User: Which surface does this nanobody cover on its target, a histidine-containing phosphotransfer (HPt) domain protein from Pseudomonas?

Target: MSGLKLIDEAVLERLAAETSNAMLERMINMFVLEAQRRMDAMLGKLAEMDCHGVEDEAHTLKSNAATFGANQLSALARELELACKRLDKERVAQLLPETEETLQETLAVYRQRFNIKQSA

Starting nanobody: QVQLVESGGGLVQAGGSLRLSCAASGFTIANGYMWWYRQAPGKEREWVAAIGDDGSRIWYADSVKGRFTISRDNAKNTVYLQMNSLKPEDTAVYYCNVRLPPSKNYAERYWGQGTQVTVSA

Modelled complex:
Amino acid sequence: MSGLKLIDEAVLERLAAETSNAMLERMINMFVLEAQRRMDAMLGKLAEMDCHGVEDEAHTLKSNAATFGANQLSALARELELACKRLDKERVAQLLPETEETLQETLAVYRQRFNIKQSA
Amino acid sequence: QVQLVESGGGLVQAGGSLRLSCAASGFTIANGYMWWYRQAPGKEREWVAAIGDDGSRIWYADSVKGRFTISRDNAKNTVYLQMNSLKPEDTAVYYCNVRLPPSKNYAERYWGQGTQVTVSA
């Protein structure tokens, strides 16, 4: 099978080696919770016509996703940030469902890999 | 074997309406986003609408907002696109697609064969 990976395993291995498996698990748990919260915030801020707020959340999600090897999610968050900076509302509307879709898929991989339960 | 089959296309006059269906088999749509795209002759495929797994999140391209309505019936494993106030520029082959949840660390997008919508002046 050849295809695009949702999570870069080498990044996770490097983080575990630099800290510990237990610390990585804790960091991933925090990342999973925060990423979901930022996605929800972006959806809410777009509903309030707050493009600047969406830009800010996308900026942070971009960096956090890259840190933990979620490169597809990070790339979408970057495109979303740039679209917000350009006030390109049509592009933002297209990117948000794609970002949410990729986020849910990415977080599912982390939850399964690290045995993290989905919070209500 | 994942399969998506679009239906409901046809010839209609400007101002008319059509309802497209996208029937899925080989997976349940309850766990994924369903998307509609369209492609006019000689143009790139463009996004039209998307609907989240429980139907609470819905998105439209600006060119169709207010005229098209996407919906899903998870019990029938089907997604719909109600198209009202049709214009000649809506003429295209309409495709649905899904991106299935990854089994490990991969995700793939599946497309139907499309249904032709033709809007005459």

Model: It covers a glutamate-rich helical face, including target residues E90 to V109 and nearby L43, along with the N-terminal loop from M1 to I7. The nanobody's CDR1, CDR2 and framework lie against the helices, while CDR3 reaches both helix and loop. Numbering is sequential along each chain, not by an antibody scheme. All structures and binding effects here are computed, not measured.

User: What does the substitution R99L in the nanobody's CDR3 do?

Model: Predicted binding is greatly reduced. R99 lies against target E101 and E105, forms a salt bridge with E105 and hydrogen-bonds to T102. Leucine offers neither charge nor a side-chain hydrogen bond, which probably explains the loss, though this variant cannot be placed reliably on the target.

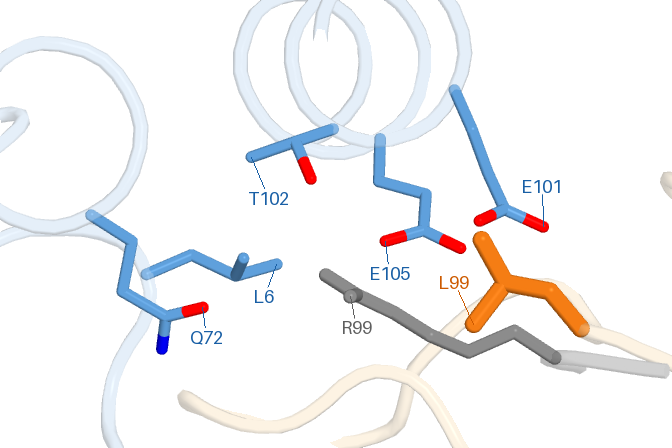
R99L is laid onto the earlier pose, with the old side chain gray, the new one orange and target residues, including E101, T102 and E105, blue. In every panel, a dashed line is a polar contact in that particular model; the text follows the consensus of the predictions, so the two can differ.

User: And N105V, further along CDR3?

Model: Predicted binding is essentially unchanged. N105 hydrogen-bonds to the backbone of target L6 and I7 and rests against I7. Valine leans on K5 instead but keeps the backbone-to-backbone bond with L6, which needs no particular side chain.

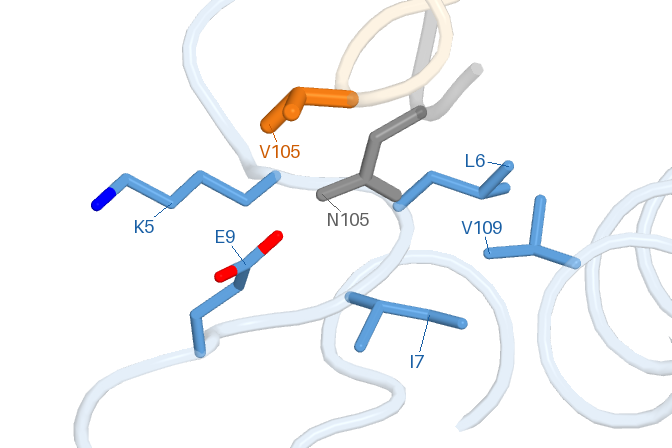
N105V is shown with target K5, L6 and I7.

User: What about N105Y?

Model: This also performs about like the starting design in silico. Tyrosine keeps the backbone bond with target L6, touches I7 and hydrogen-bonds to E9. Backbone pairing may be what matters here, since such different side chains all preserve it. N105 stays.

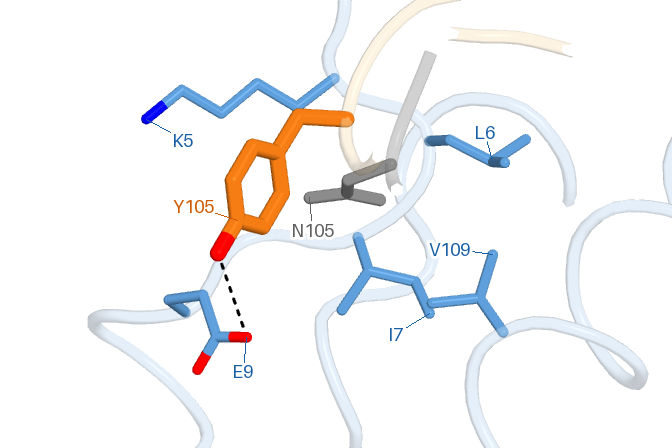
N105Y appears beside target L6, I7 and E9.

User: How does D53R in CDR2 fare?

Model: Predicted affinity rises sharply. Aspartate has no lasting contact with the target, whereas arginine forms a salt bridge with E101. Elsewhere, binder R99 gains a salt bridge with target E98, and binder W59 meets target A93. Trading a negative charge for a positive one probably suits this acidic face. The variant becomes the best design so far.

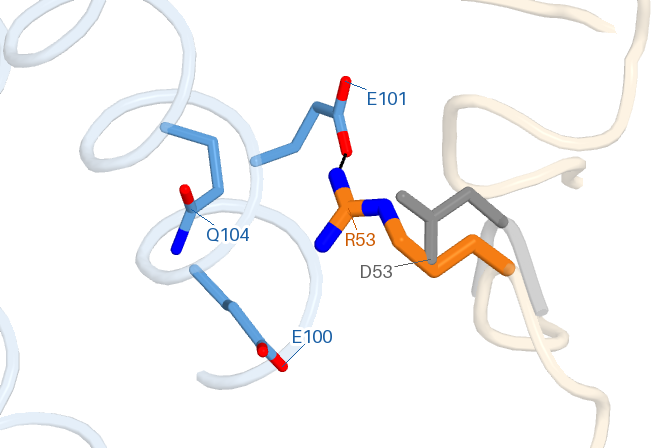
D53R is shown with target E100, E101 and Q104.

User: With R53 in place, what does G32E in CDR1 do?

Model: The modelled interaction holds about steady. Glycine only grazes target E101, and glutamate puts a like charge near it. Binder R99 also trades its bridge to target E98 for a hydrogen bond to Q72. Any repulsion seems small or offset, and G32 stays.

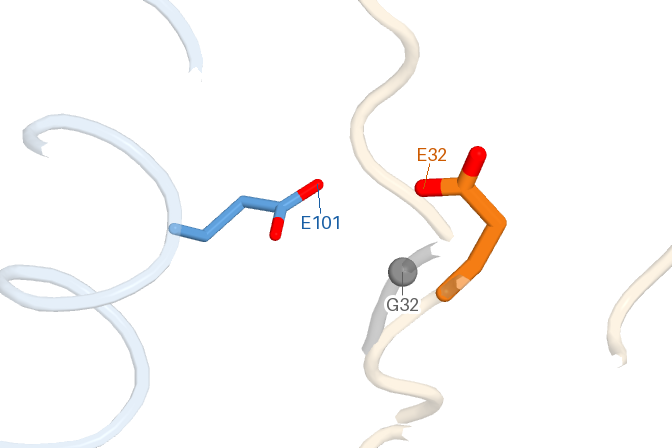
G32E appears with target E101.

User: What about its neighbour, with Y33F?

Model: The modelled interaction gets much weaker. Y33 sits against target P97, E100 and E101 and hydrogen-bonds to E100. Phenylalanine keeps only the E101 contact. Since the two differ by just a hydroxyl, that group probably anchors the ring on the helix.

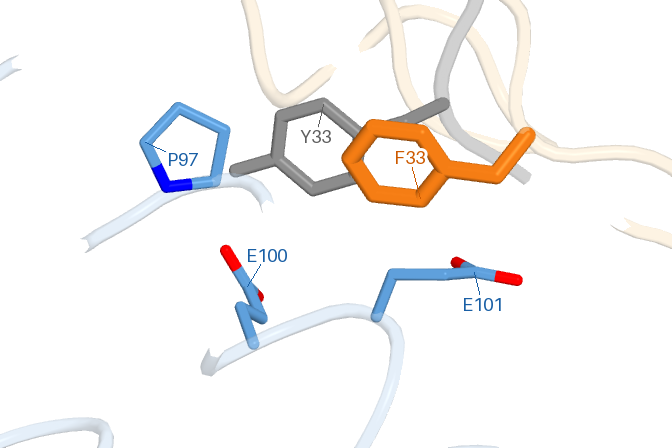
Y33F is shown with target P97, E100 and E101.

User: And A107Y in CDR3?

Model: It underperforms the best design so far in silico. Alanine touches target L6 and pairs its backbone with that of L4. Tyrosine contacts L6 and E105 but loses the pairing, and binder Y33 loses its hydrogen bond to target E100. The bulky ring may shift how the nanobody sits.

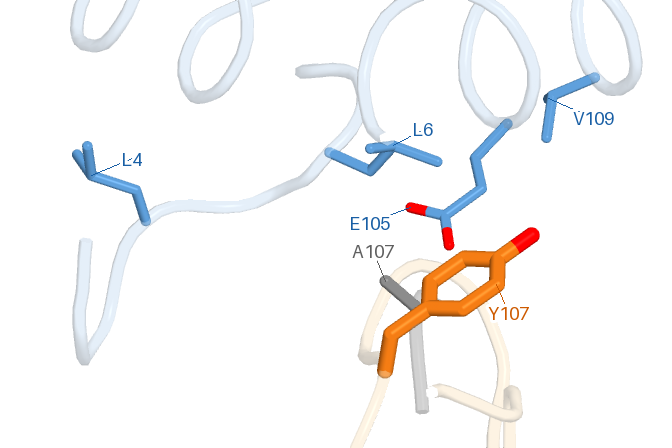
A107Y appears among target L4, L6, E105 and V109.

User: What happens with R57Y in CDR2?

Model: Predicted affinity stays about level. Arginine lies against target L43 and forms a salt bridge with E100, while tyrosine keeps only the L43 contact. The bridge appears dispensable in this design, but the substitution is not carried forward.

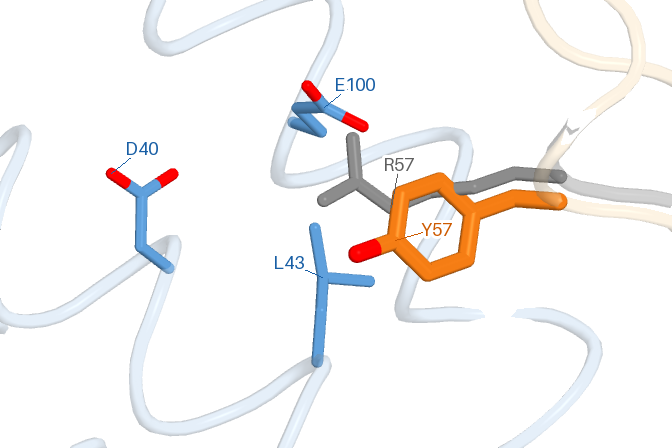
R57Y is shown with target D40, L43 and E100.

User: How about P102H in CDR3?

Model: Predicted binding is improved, making this the best design so far. Proline rests on target L6, E105 and V109, yet histidine has no persistent target contact. Binder N105 gains a hydrogen bond to target E9, and binder R99 gains one to Q72 while losing its links to target E98 and T102. Removing proline's rigid ring may let CDR3 settle differently, though the contacts do not clearly explain the gain.

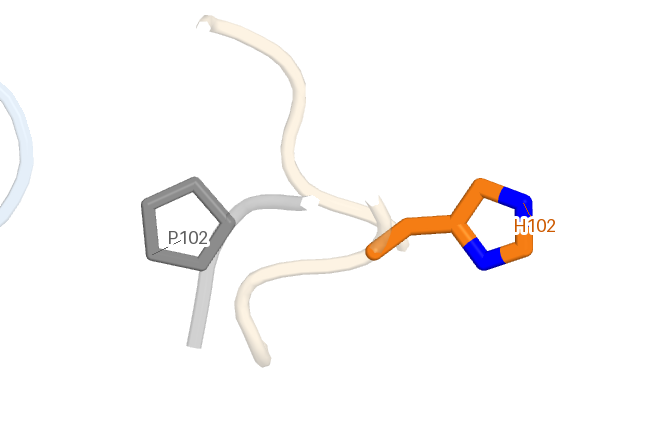
P102H is shown with the old binder laid onto the new pose.

User: On that design, what does Y106G in CDR3 do?

Model: Predicted affinity falls steeply. Y106 only brushes target L4 and L6 here, yet the glycine variant has no dependable modelled position. Such light contacts do not account for the loss; glycine may make the loop too flexible.

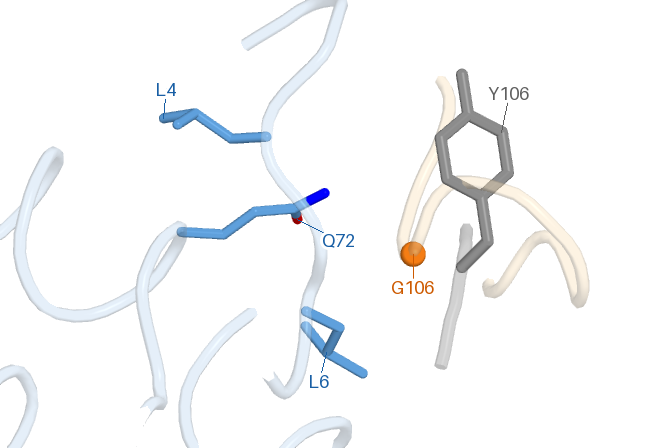
Y106G appears with target L4, L6 and Q72.

User: Back in CDR1, what about Y33L?

Model: It underperforms by a wide margin in silico. Tyrosine covers target P97, E100 and E101, whereas the leucine variant yields no trustworthy arrangement of the complex. Leucine lacks both the flat ring and the hydroxyl that can bond to E100, so hydrophobic bulk alone seems insufficient.

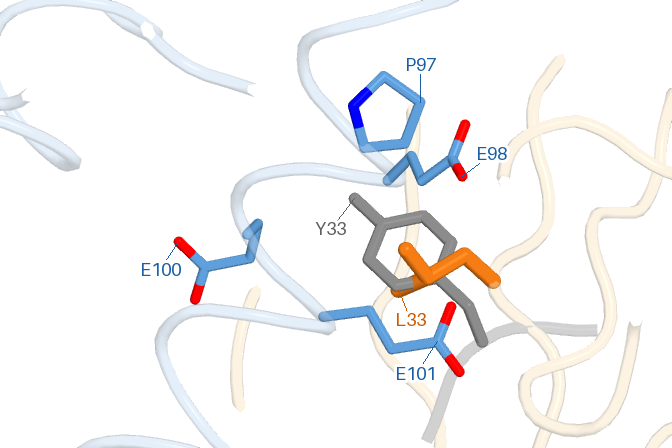
Y33L is shown with target P97, E98, E100 and E101.

User: And Y33G?

Model: Predicted binding is severely reduced. Glycine makes a hydrogen bond from its backbone to target E101, but tyrosine's packing and its bond to E100 are gone. Together with phenylalanine and leucine, this suggests the site needs a ring that carries a hydroxyl.

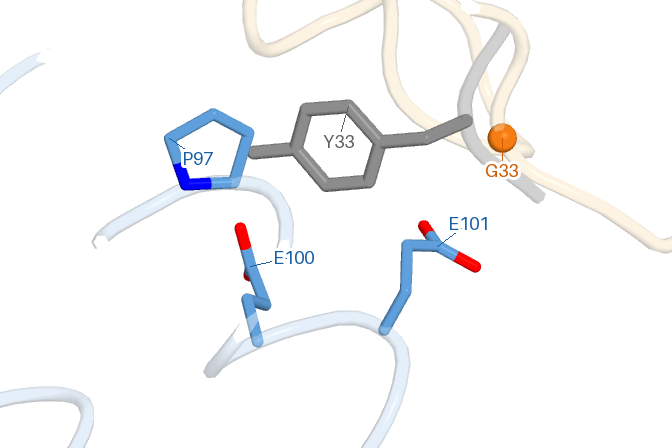
Y33G appears with target P97, E100 and E101.

User: What does R53Y do in CDR2?

Model: The modelled interaction becomes far weaker. In the best design so far, R53 merely grazes target Q104, and tyrosine finds no stable partner, so direct contacts explain little. Arginine's predicted advantage over both aspartate and tyrosine may come from longer-range attraction to the acidic surface.

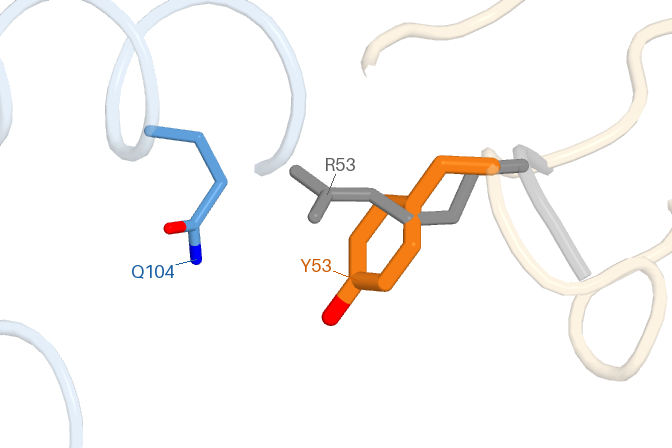
R53Y is shown with target Q104.

User: What about R57Y now that the binder carries H102?

Model: This time predicted affinity falls a long way. R57 still touches target L43 and bridges to E100, but the tyrosine variant can no longer be positioned with confidence. The same substitution is neutral with binder P102, so the CDR3 change may leave the interface more reliant on this salt bridge.

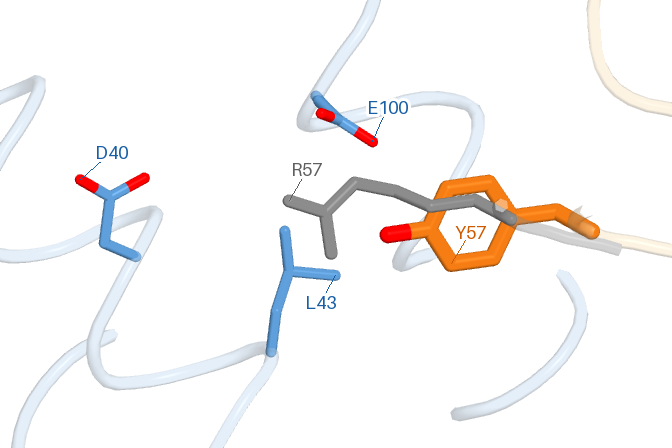
R57Y appears beside target D40, L43 and E100.

User: And H102I in CDR3?

Model: It outperforms the best design so far in silico and is kept. Neither histidine nor isoleucine holds a steady contact with the target, and binder N105 loses its hydrogen bond to target E9. The contacts leave the gain unexplained, although an effect on loop shape would fit both substitutions at this position.

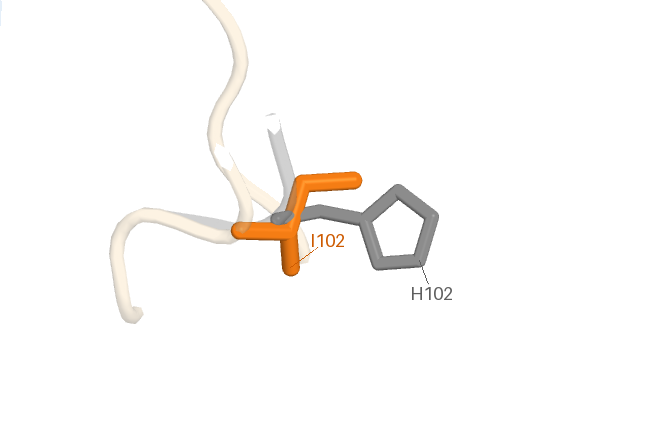
H102I is shown in close-up.

User: Which design ranks highest overall?

Model: The one carrying D53R and P102I, whose predicted binding is far stronger than that of the start.

Its sequence: QVQLVESGGGLVQAGGSLRLSCAASGFTIANGYMWWYRQAPGKEREWVAAIGRDGSRIWYADSVKGRFTISRDNAKNTVYLQMNSLKPEDTAVYYCNVRLPISKNYAERYWGQGTQVTVSA

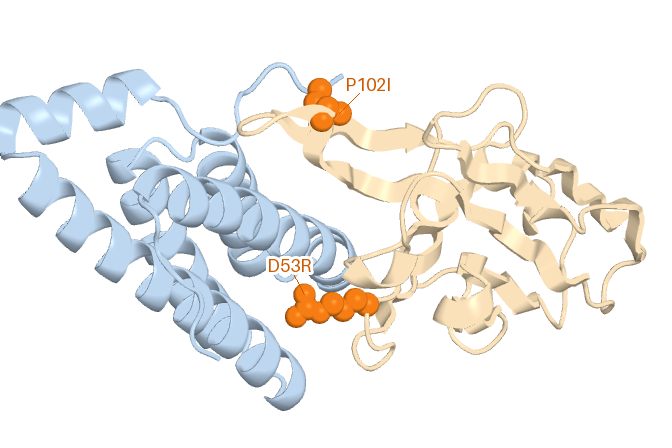
The whole final complex is shown with the target pale blue, the binder pale orange and the side chains from D53R and P102I as orange spheres.

User: So what does this target want from a binder?

Model: The predictions favor an aromatic core around target P97. Binder Y33 covers P97, E100 and E101 and hydrogen-bonds to E100, and every replacement tried greatly reduces predicted binding. Binder W35, W47 and W59 extend that packing along the helices, though no variant tests them.

Around the core, they favor positive charge facing the glutamates. Binder R57 pairs with target E100 and binder R99 with target E105, while arginine is preferred at binder position 53 even without a lasting salt bridge.

In CDR3, they favor isoleucine over histidine or proline at 102, tyrosine over glycine at 106, and alanine over tyrosine at 107. Position 105 accepts varied side chains that keep its backbone paired with target L6.

The predictions argue against removing the Y33 hydroxyl or giving up those arginines, and against assuming that a substitution tolerated in one design, as R57Y is, will be tolerated in the next.